# A nanobody against a bacterial polyketide cyclase

A phenylalanine on a target loop, next to a short hydrophobic stretch of helix, marks this site on a bacterial polyketide cyclase. All structures and effects here come from comparing computed models, with nothing measured.

Target: MTMLALGAATLLLASAFGASAHAQSLTPQQARAIVAPLYDALNEPLKKDVSALLASAANADYRSCSTNQDCLGREELAGQFKVFGTIIPDLHWTIKDIWTSGNRIVVRGEASGTPVQPLFGVRPTGKSFRTISIDMFTVRNGKLASAYHVENWAAAMQQIGQ

Starting nanobody: QVQLVESGGGLVQAGGSLRLSCAASGYISSIYFMGWYRQAPGKERELVAGIFSGDGVTYYADSVKGRFTISRDNAKNTVYLQMNSLKPEDTAVYYCAAFTSDNMGIRYWGQGTQVTVSS

Modelled complex:
Amino acid sequence: MTMLALGAATLLLASAFGASAHAQSLTPQQARAIVAPLYDALNEPLKKDVSALLASAANADYRSCSTNQDCLGREELAGQFKVFGTIIPDLHWTIKDIWTSGNRIVVRGEASGTPVQPLFGVRPTGKSFRTISIDMFTVRNGKLASAYHVENWAAAMQQIGQ
Amino acid sequence: QVQLVESGGGLVQAGGSLRLSCAASGYISSIYFMGWYRQAPGKERELVAGIFSGDGVTYYADSVKGRFTISRDNAKNTVYLQMNSLKPEDTAVYYCAAFTSDNMGIRYWGQGTQVTVSS
């Protein structure tokens, strides 16, 4: 009678190791708080301490990837935000929606502004753009660990130029 | 398809000056921004200065404003970084970078040139 109870307990413990017991699902409110400093840095970047805002949002080893192969570290990304701020001094980047799954955050955003320098080689025309962005983040220790992101720059370039 | 070659690094006393050069070759018509990044020991690469190929508008990091001047020779596709009043904190490997119309990110890097500022 005592041998059946020992076998069942052992099998249940082995099954429990397959679950991600340490992962907690982020709430949308927690996710918004985590990403907010990154999007604040994208709103008129030349008027912000971009490096400090990125450091508050992201781990020191953070990687932001604009393609599956091309990634920037946190300070390299800060430089890119400042270049965008020079191109688009009125750059505005808003959060439109947030989804969460475990330690992952997906942000649907909107970027807008009026370039005063070439944007991806398209010369300024005085016209403004408004376009969608999608950012896919992972979180580690309450901060951003990685991102893969896309923006519809093709639409933006059509809106502003020839 | 773009190659970047830096030159002009070296050892200098604090308060001294150096001039860095970055020559671009290959498919240079796609370049719309050239910049200088630096990487101090144990730190990430940071943007120091840059210049647009169009109007020649410049960017400078706060830590170098008034001391560093970037300029461009469009005929040679070369940018220059004049570094004056150098401090030991300016010690780094300096990398040239080029932004091209076919990529939002930094696509092309030089191999870097060492700048060492002794106190």

Numbering is sequential along each chain, not by antibody convention. Each design applies swaps to the template, the best binder so far.

At the start, binder Y32 and M104 meet that phenylalanine, target F120, while F33, F52 and F99 cover the target helix around V83 and I87. Binder R45 and R107 form salt bridges with target E76 and D70, respectively.

## The hydrophobic patch and the CDRs

Judged against the template, F33Y with M104Y is predicted to diminish binding. Position 33 in CDR1 stays on target V83. In CDR3, Y104 keeps target F120 and W153 but gives up methionine's contact with F84 and its backbone hydrogen bond to Q80. Binder F99 also leaves target V83. A rigid ring may fit here less easily than methionine, though neither swap is isolated.

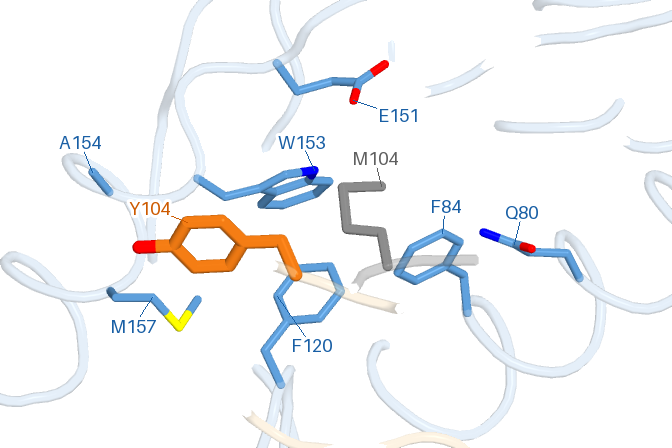
M104Y near target Q80, F84, F120 and W153, with the old side chain gray, the new one orange and target residues blue. In every panel, a dashed line is a polar contact in that particular model; a bond that most other predictions lack is treated as absent in the text.

I106R greatly weakens predicted affinity. The CDR3 isoleucine has no stable target contact, yet with arginine the model finds no reliable pose. Contacts do not explain this; the isoleucine may support the loop's shape.

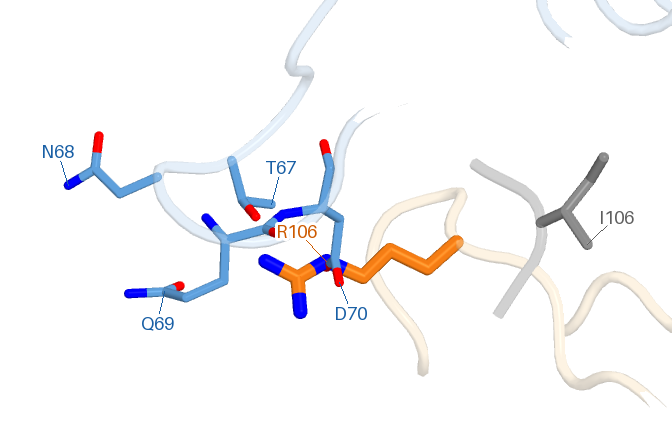
I106R overlaid on the template's pose, near target T67, N68, Q69 and D70.

Versus the template, Y59R with S101R is expected to bind far worse. Y59 in CDR2 lies against target K82, and S101 in CDR3 grazes target F120 and G121. The variant has no dependable pose. Charge repulsion from the lysine or crowding at the loop could be responsible.

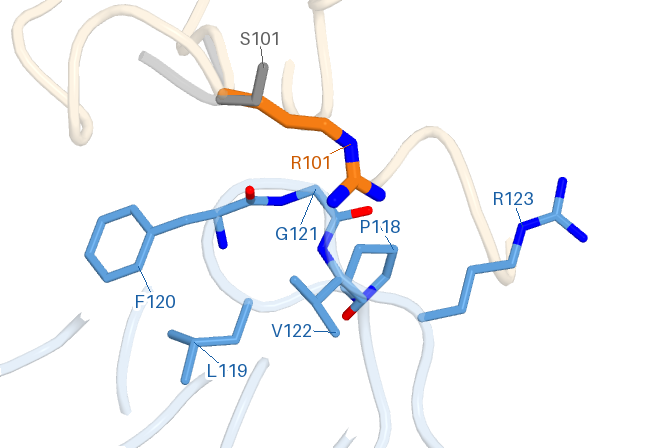
S101R overlaid on the template's pose, beside target F120 and G121.

The binder bearing Y32T and D55T underperforms the template in the model. In CDR2, T55 turns a glancing contact with target Q117 into packing and a hydrogen bond. In CDR1, however, T32 loses target F120 and only brushes G121. The lost aromatic packing plausibly outweighs the gain.

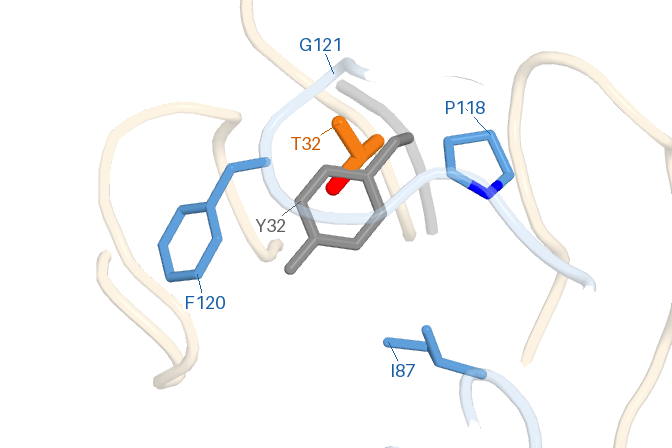
Y32T beside target F120 and G121.

D55M with M104Y confers sharply diminished predicted binding. The pair removes a charge near target Q117 and replaces the methionine lying on target F84, F120 and W153. No trustworthy pose emerges, so the cause is unclear.

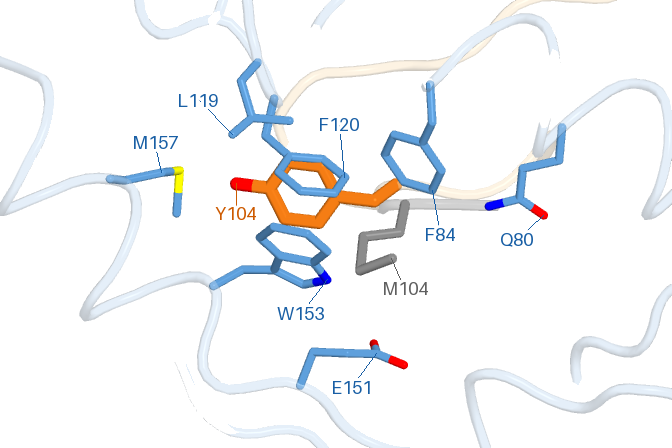
M104Y overlaid on the template's pose, near target F84, F120 and W153.

F52I with M104Y improves predicted affinity. The smaller I52 in CDR2 keeps target T86 and I87 and releases Q117. Y104 again gives up target Q80 and F84, but now reaches A154 and M157 alongside F120 and W153. Since M104Y also appears in weaker designs, its fit seems to depend on the accompanying swap. Both swaps enter the template.

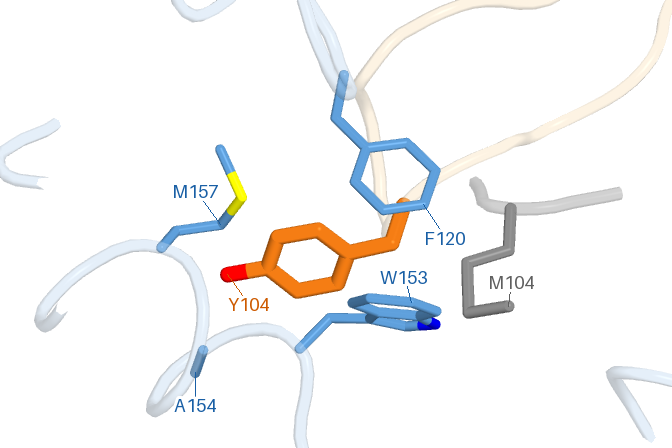
M104Y among target F120, W153, A154 and M157, with the old binder overlaid on the new pose.

## CDR3 near target D70 and Q80

Versus the template, G105S with R107W is predicted to bind much worse. G105 only skims target D70 and F120, whereas serine rests on S66. Tryptophan at 107 meets target L72 and Q80 but loses arginine's salt bridge to D70 and hydrogen bond to S66. The pose shifts, putting binder E44 near the like-charged target E75. Losing a polar anchor is a likely cause, though the loop may also need glycine's flexibility.

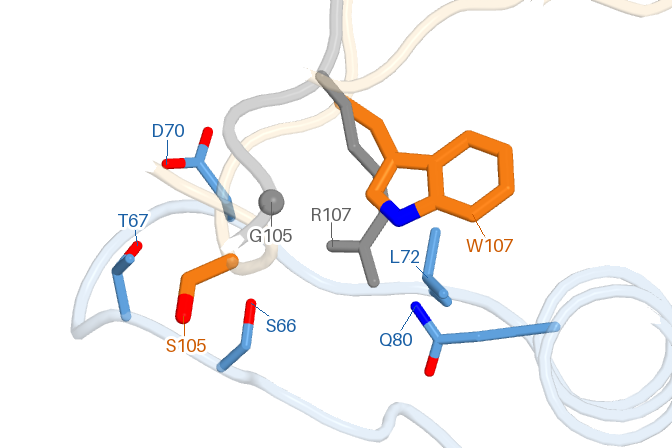
R107W and G105S near target S66, D70, L72 and Q80.

The binder with Y32W and F99K falls short of the template in the model. W32 adds target G121 to its F120 contact, and K99 hydrogen-bonds to target Q80, which phenylalanine only grazes. Meanwhile, binder Y104 loses target A154, and binder R107 packs less against target D70. The new bond may not repay the cost of placing a charge in the interface.

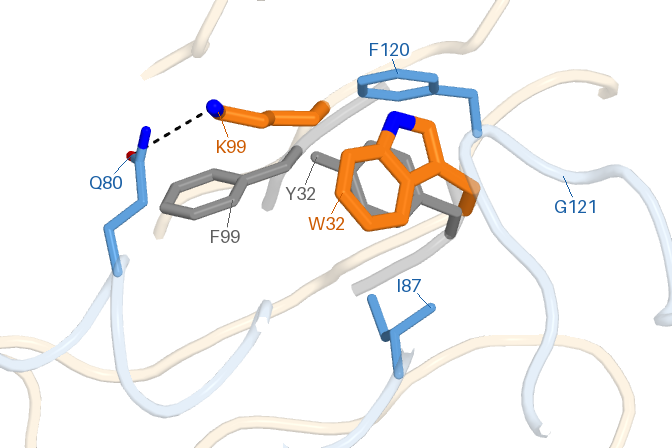
Y32W and F99K near target Q80, F120 and G121.

Judged against the template, Y59D with R107Y greatly diminishes predicted binding. The nanobody docks differently: position 59 moves from target K82 to P118 and R123, and position 107 leaves target S66, D70 and L72 for I87 and F120. An aromatic at 107 again accompanies a displaced pose, suggesting that the arginine helps orient the binder.

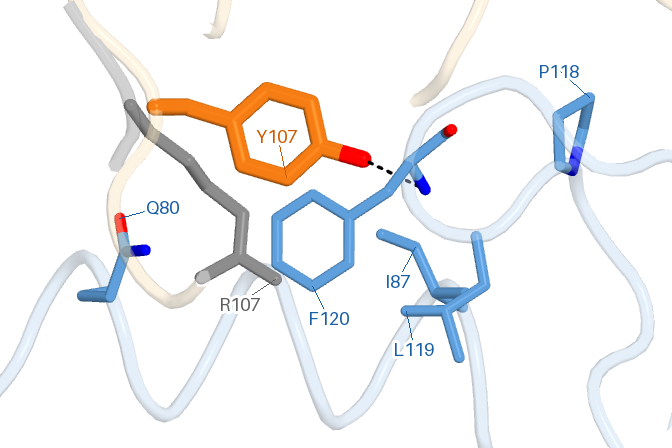
R107Y near target I87 and F120, with the old binder overlaid on the new pose.

## Aromatics around target P118 and F120

S53F with Y104F weakens predicted affinity. In CDR2, F53 makes no more than serine's marginal contact with target P118. F104 retains target F120, W153 and A154 but loses M157. Either the unused bulk or the shorter reach could account for the drop.

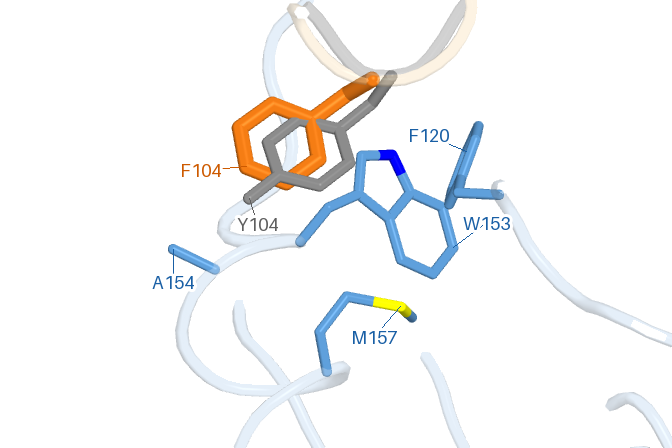
Y104F among target F120, W153, A154 and M157.

Versus the template, Y32W alone is expected to bind better. The broader ring covers target G121 as well as F120, probably burying more of the loop, and binder I52 gains target P118. This points to F99K as the liability in the earlier pair. W32 joins the template.

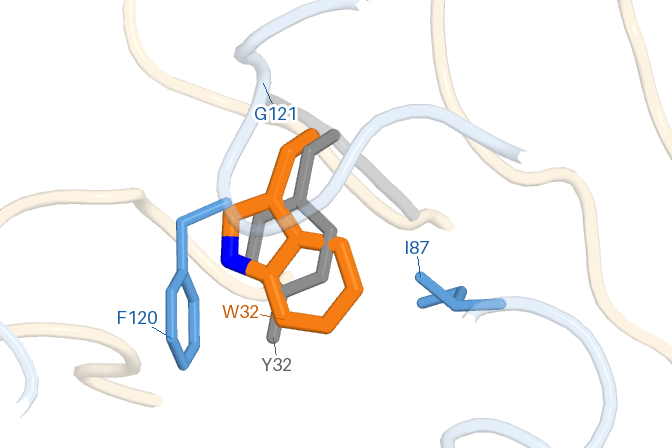
Y32W near target I87, F120 and G121.

## CDR2, CDR3 and the target Q117–R123 loop

The binder bearing V57T and N103H underperforms the template in the model. In CDR2, T57 keeps valine's packing on target Q117 and adds a hydrogen bond. Position 103 in CDR3 makes no lasting contact before or after. The contacts leave this decline unexplained.

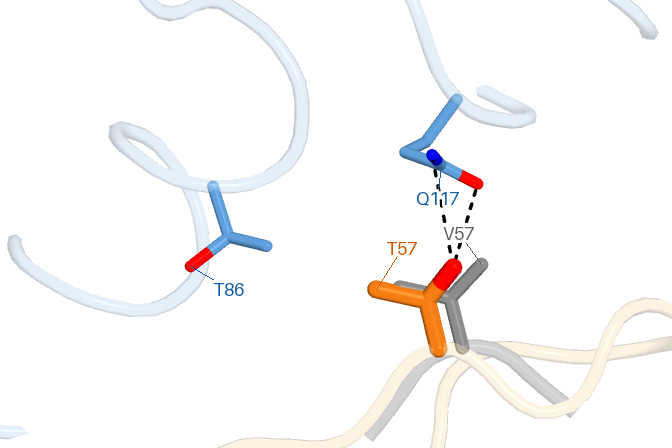
V57T beside target T86 and Q117.

F99M confers essentially no change in predicted binding. Methionine rests on target Q80, where phenylalanine now has no stable contact, but binder R107 loses its hydrogen bond to target S66. The effects may cancel, and F99 stays.

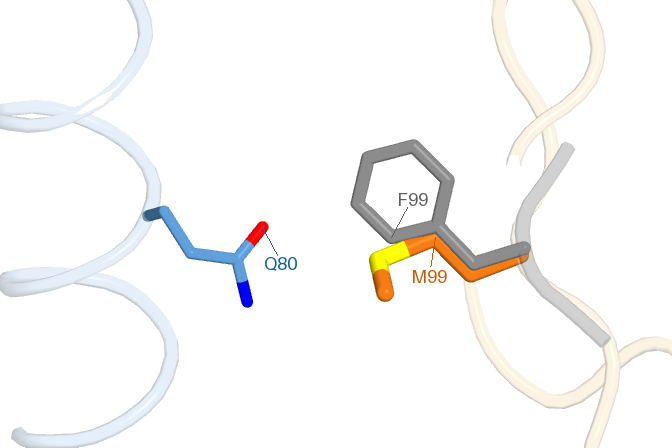
F99M beside target Q80.

G54E with V57N leaves predicted affinity about as it is. Where the CDR2 glycine has no regular partner, glutamate lies on target P118 and forms a salt bridge with R123. N57 adds a hydrogen bond to target Q117. Hydrophobic contacts rearrange, with binder F33 leaving target V83 and binder I52 trading target I87 and P118 for V83, which may offset the polar gains. Neither swap is kept.

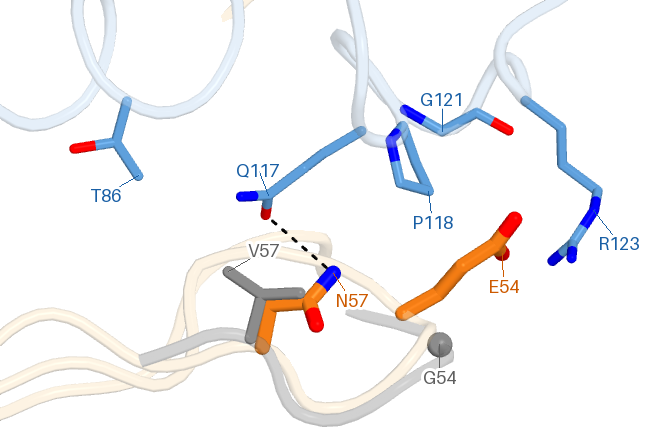
V57N and G54E near target Q117, P118 and R123.

Versus the template, G54P with Y104I is predicted to bind better. Proline settles against target P118, G121 and R123, and the neighboring binder D55 now packs against P118 and R123. I104 abandons the target patch of F120, W153, A154 and M157. A stiffer, closer-fitting CDR2 plausibly more than compensates, though the swaps come together. Both enter the template.

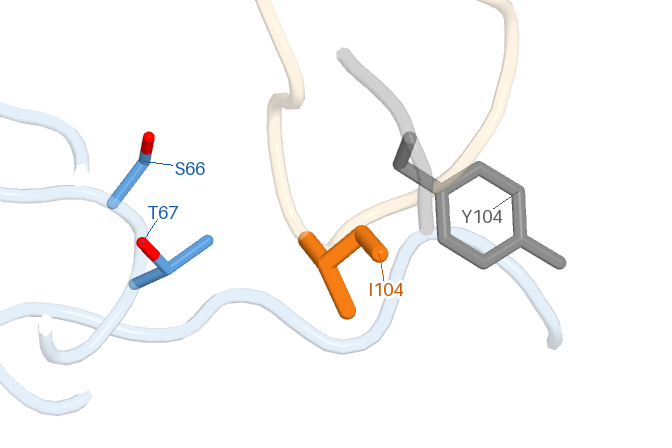
Y104I near target S66 and T67, with the old binder overlaid on the new pose.

The binder bearing I104T performs like the template in the model. Isoleucine has no persistent contact and threonine merely brushes target T67, so the position appears to contribute little in this pose. I104 stays.

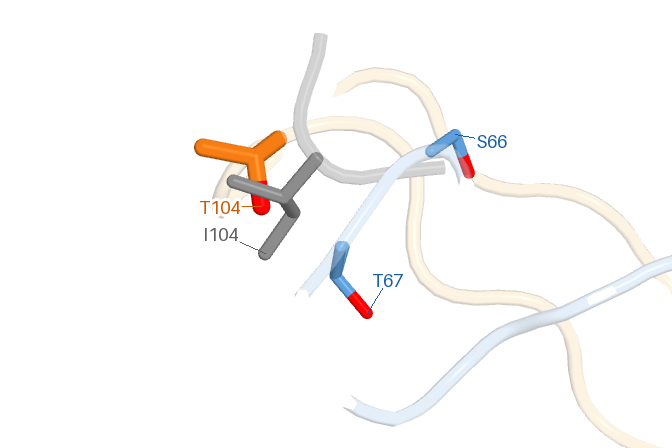
I104T near target S66 and T67.

Judged against the template, P54E greatly diminishes predicted binding. Glutamate forms a salt bridge with target R123 but loses proline's packing on P118, G121 and R123. Binder D55 loses its packing there too, and binder F33 leaves target V83. Glutamate, with V57N, roughly matched glycine earlier, so the drop probably reflects the loss of proline's shape and rigidity.

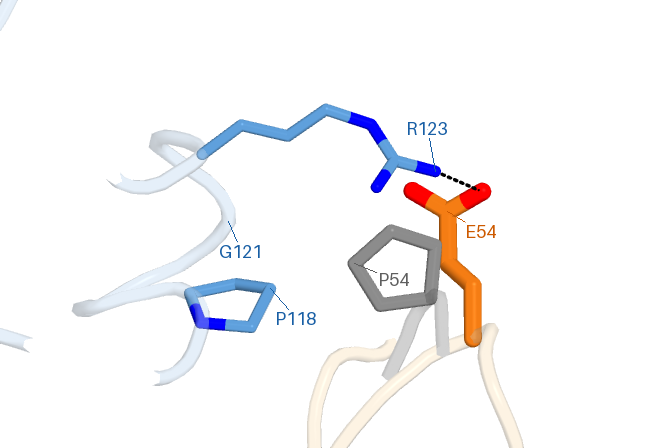
P54E beside target P118, G121 and R123.

## The whole interface

The best design carries Y32W, F52I, G54P and M104I. It is predicted to bind far better than the starting nanobody, with a confidently modelled interface.

Final nanobody: QVQLVESGGGLVQAGGSLRLSCAASGYISSIWFMGWYRQAPGKERELVAGIISPDGVTYYADSVKGRFTISRDNAKNTVYLQMNSLKPEDTAVYYCAAFTSDNIGIRYWGQGTQVTVSS

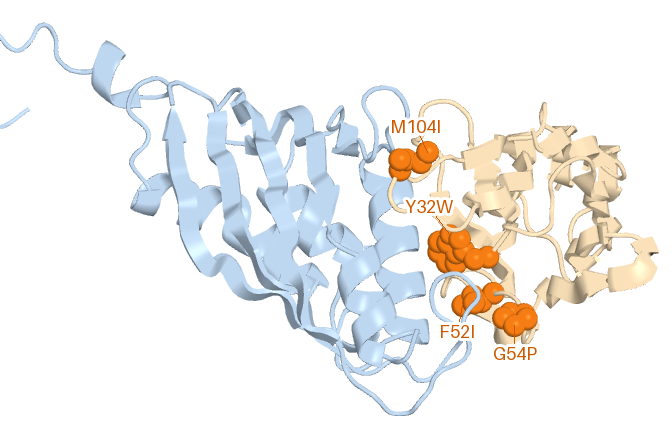
The final complex, with the target pale blue, the binder pale orange and side chains that differ from the start as orange spheres.

The predictions favor close packing on the target loop around F120: a large aromatic at binder position 32, preferably tryptophan, and proline at 54 against target P118, G121 and R123. Binder D55 adds a salt bridge to target R123, and V57 rests on target Q117. Along the target helix, they favor keeping hydrophobic binder residues F33 and Y59 on V83, and I52 on I87.

The acidic side of the site suits arginines, with binder R107 on target D70 and framework R45 on target E76, although the framework is never varied. Position 104 accepts isoleucine or threonine in the final pose.

The predictions argue against arginine at 106, glutamate in place of P54 and, less directly, lysine at 99. Evidence from paired swaps also cautions against shrinking 32, replacing Y59 with a charged residue or putting an aromatic at 107. Added hydrogen bonds to target Q117 bring no predicted net gain in the combinations tried.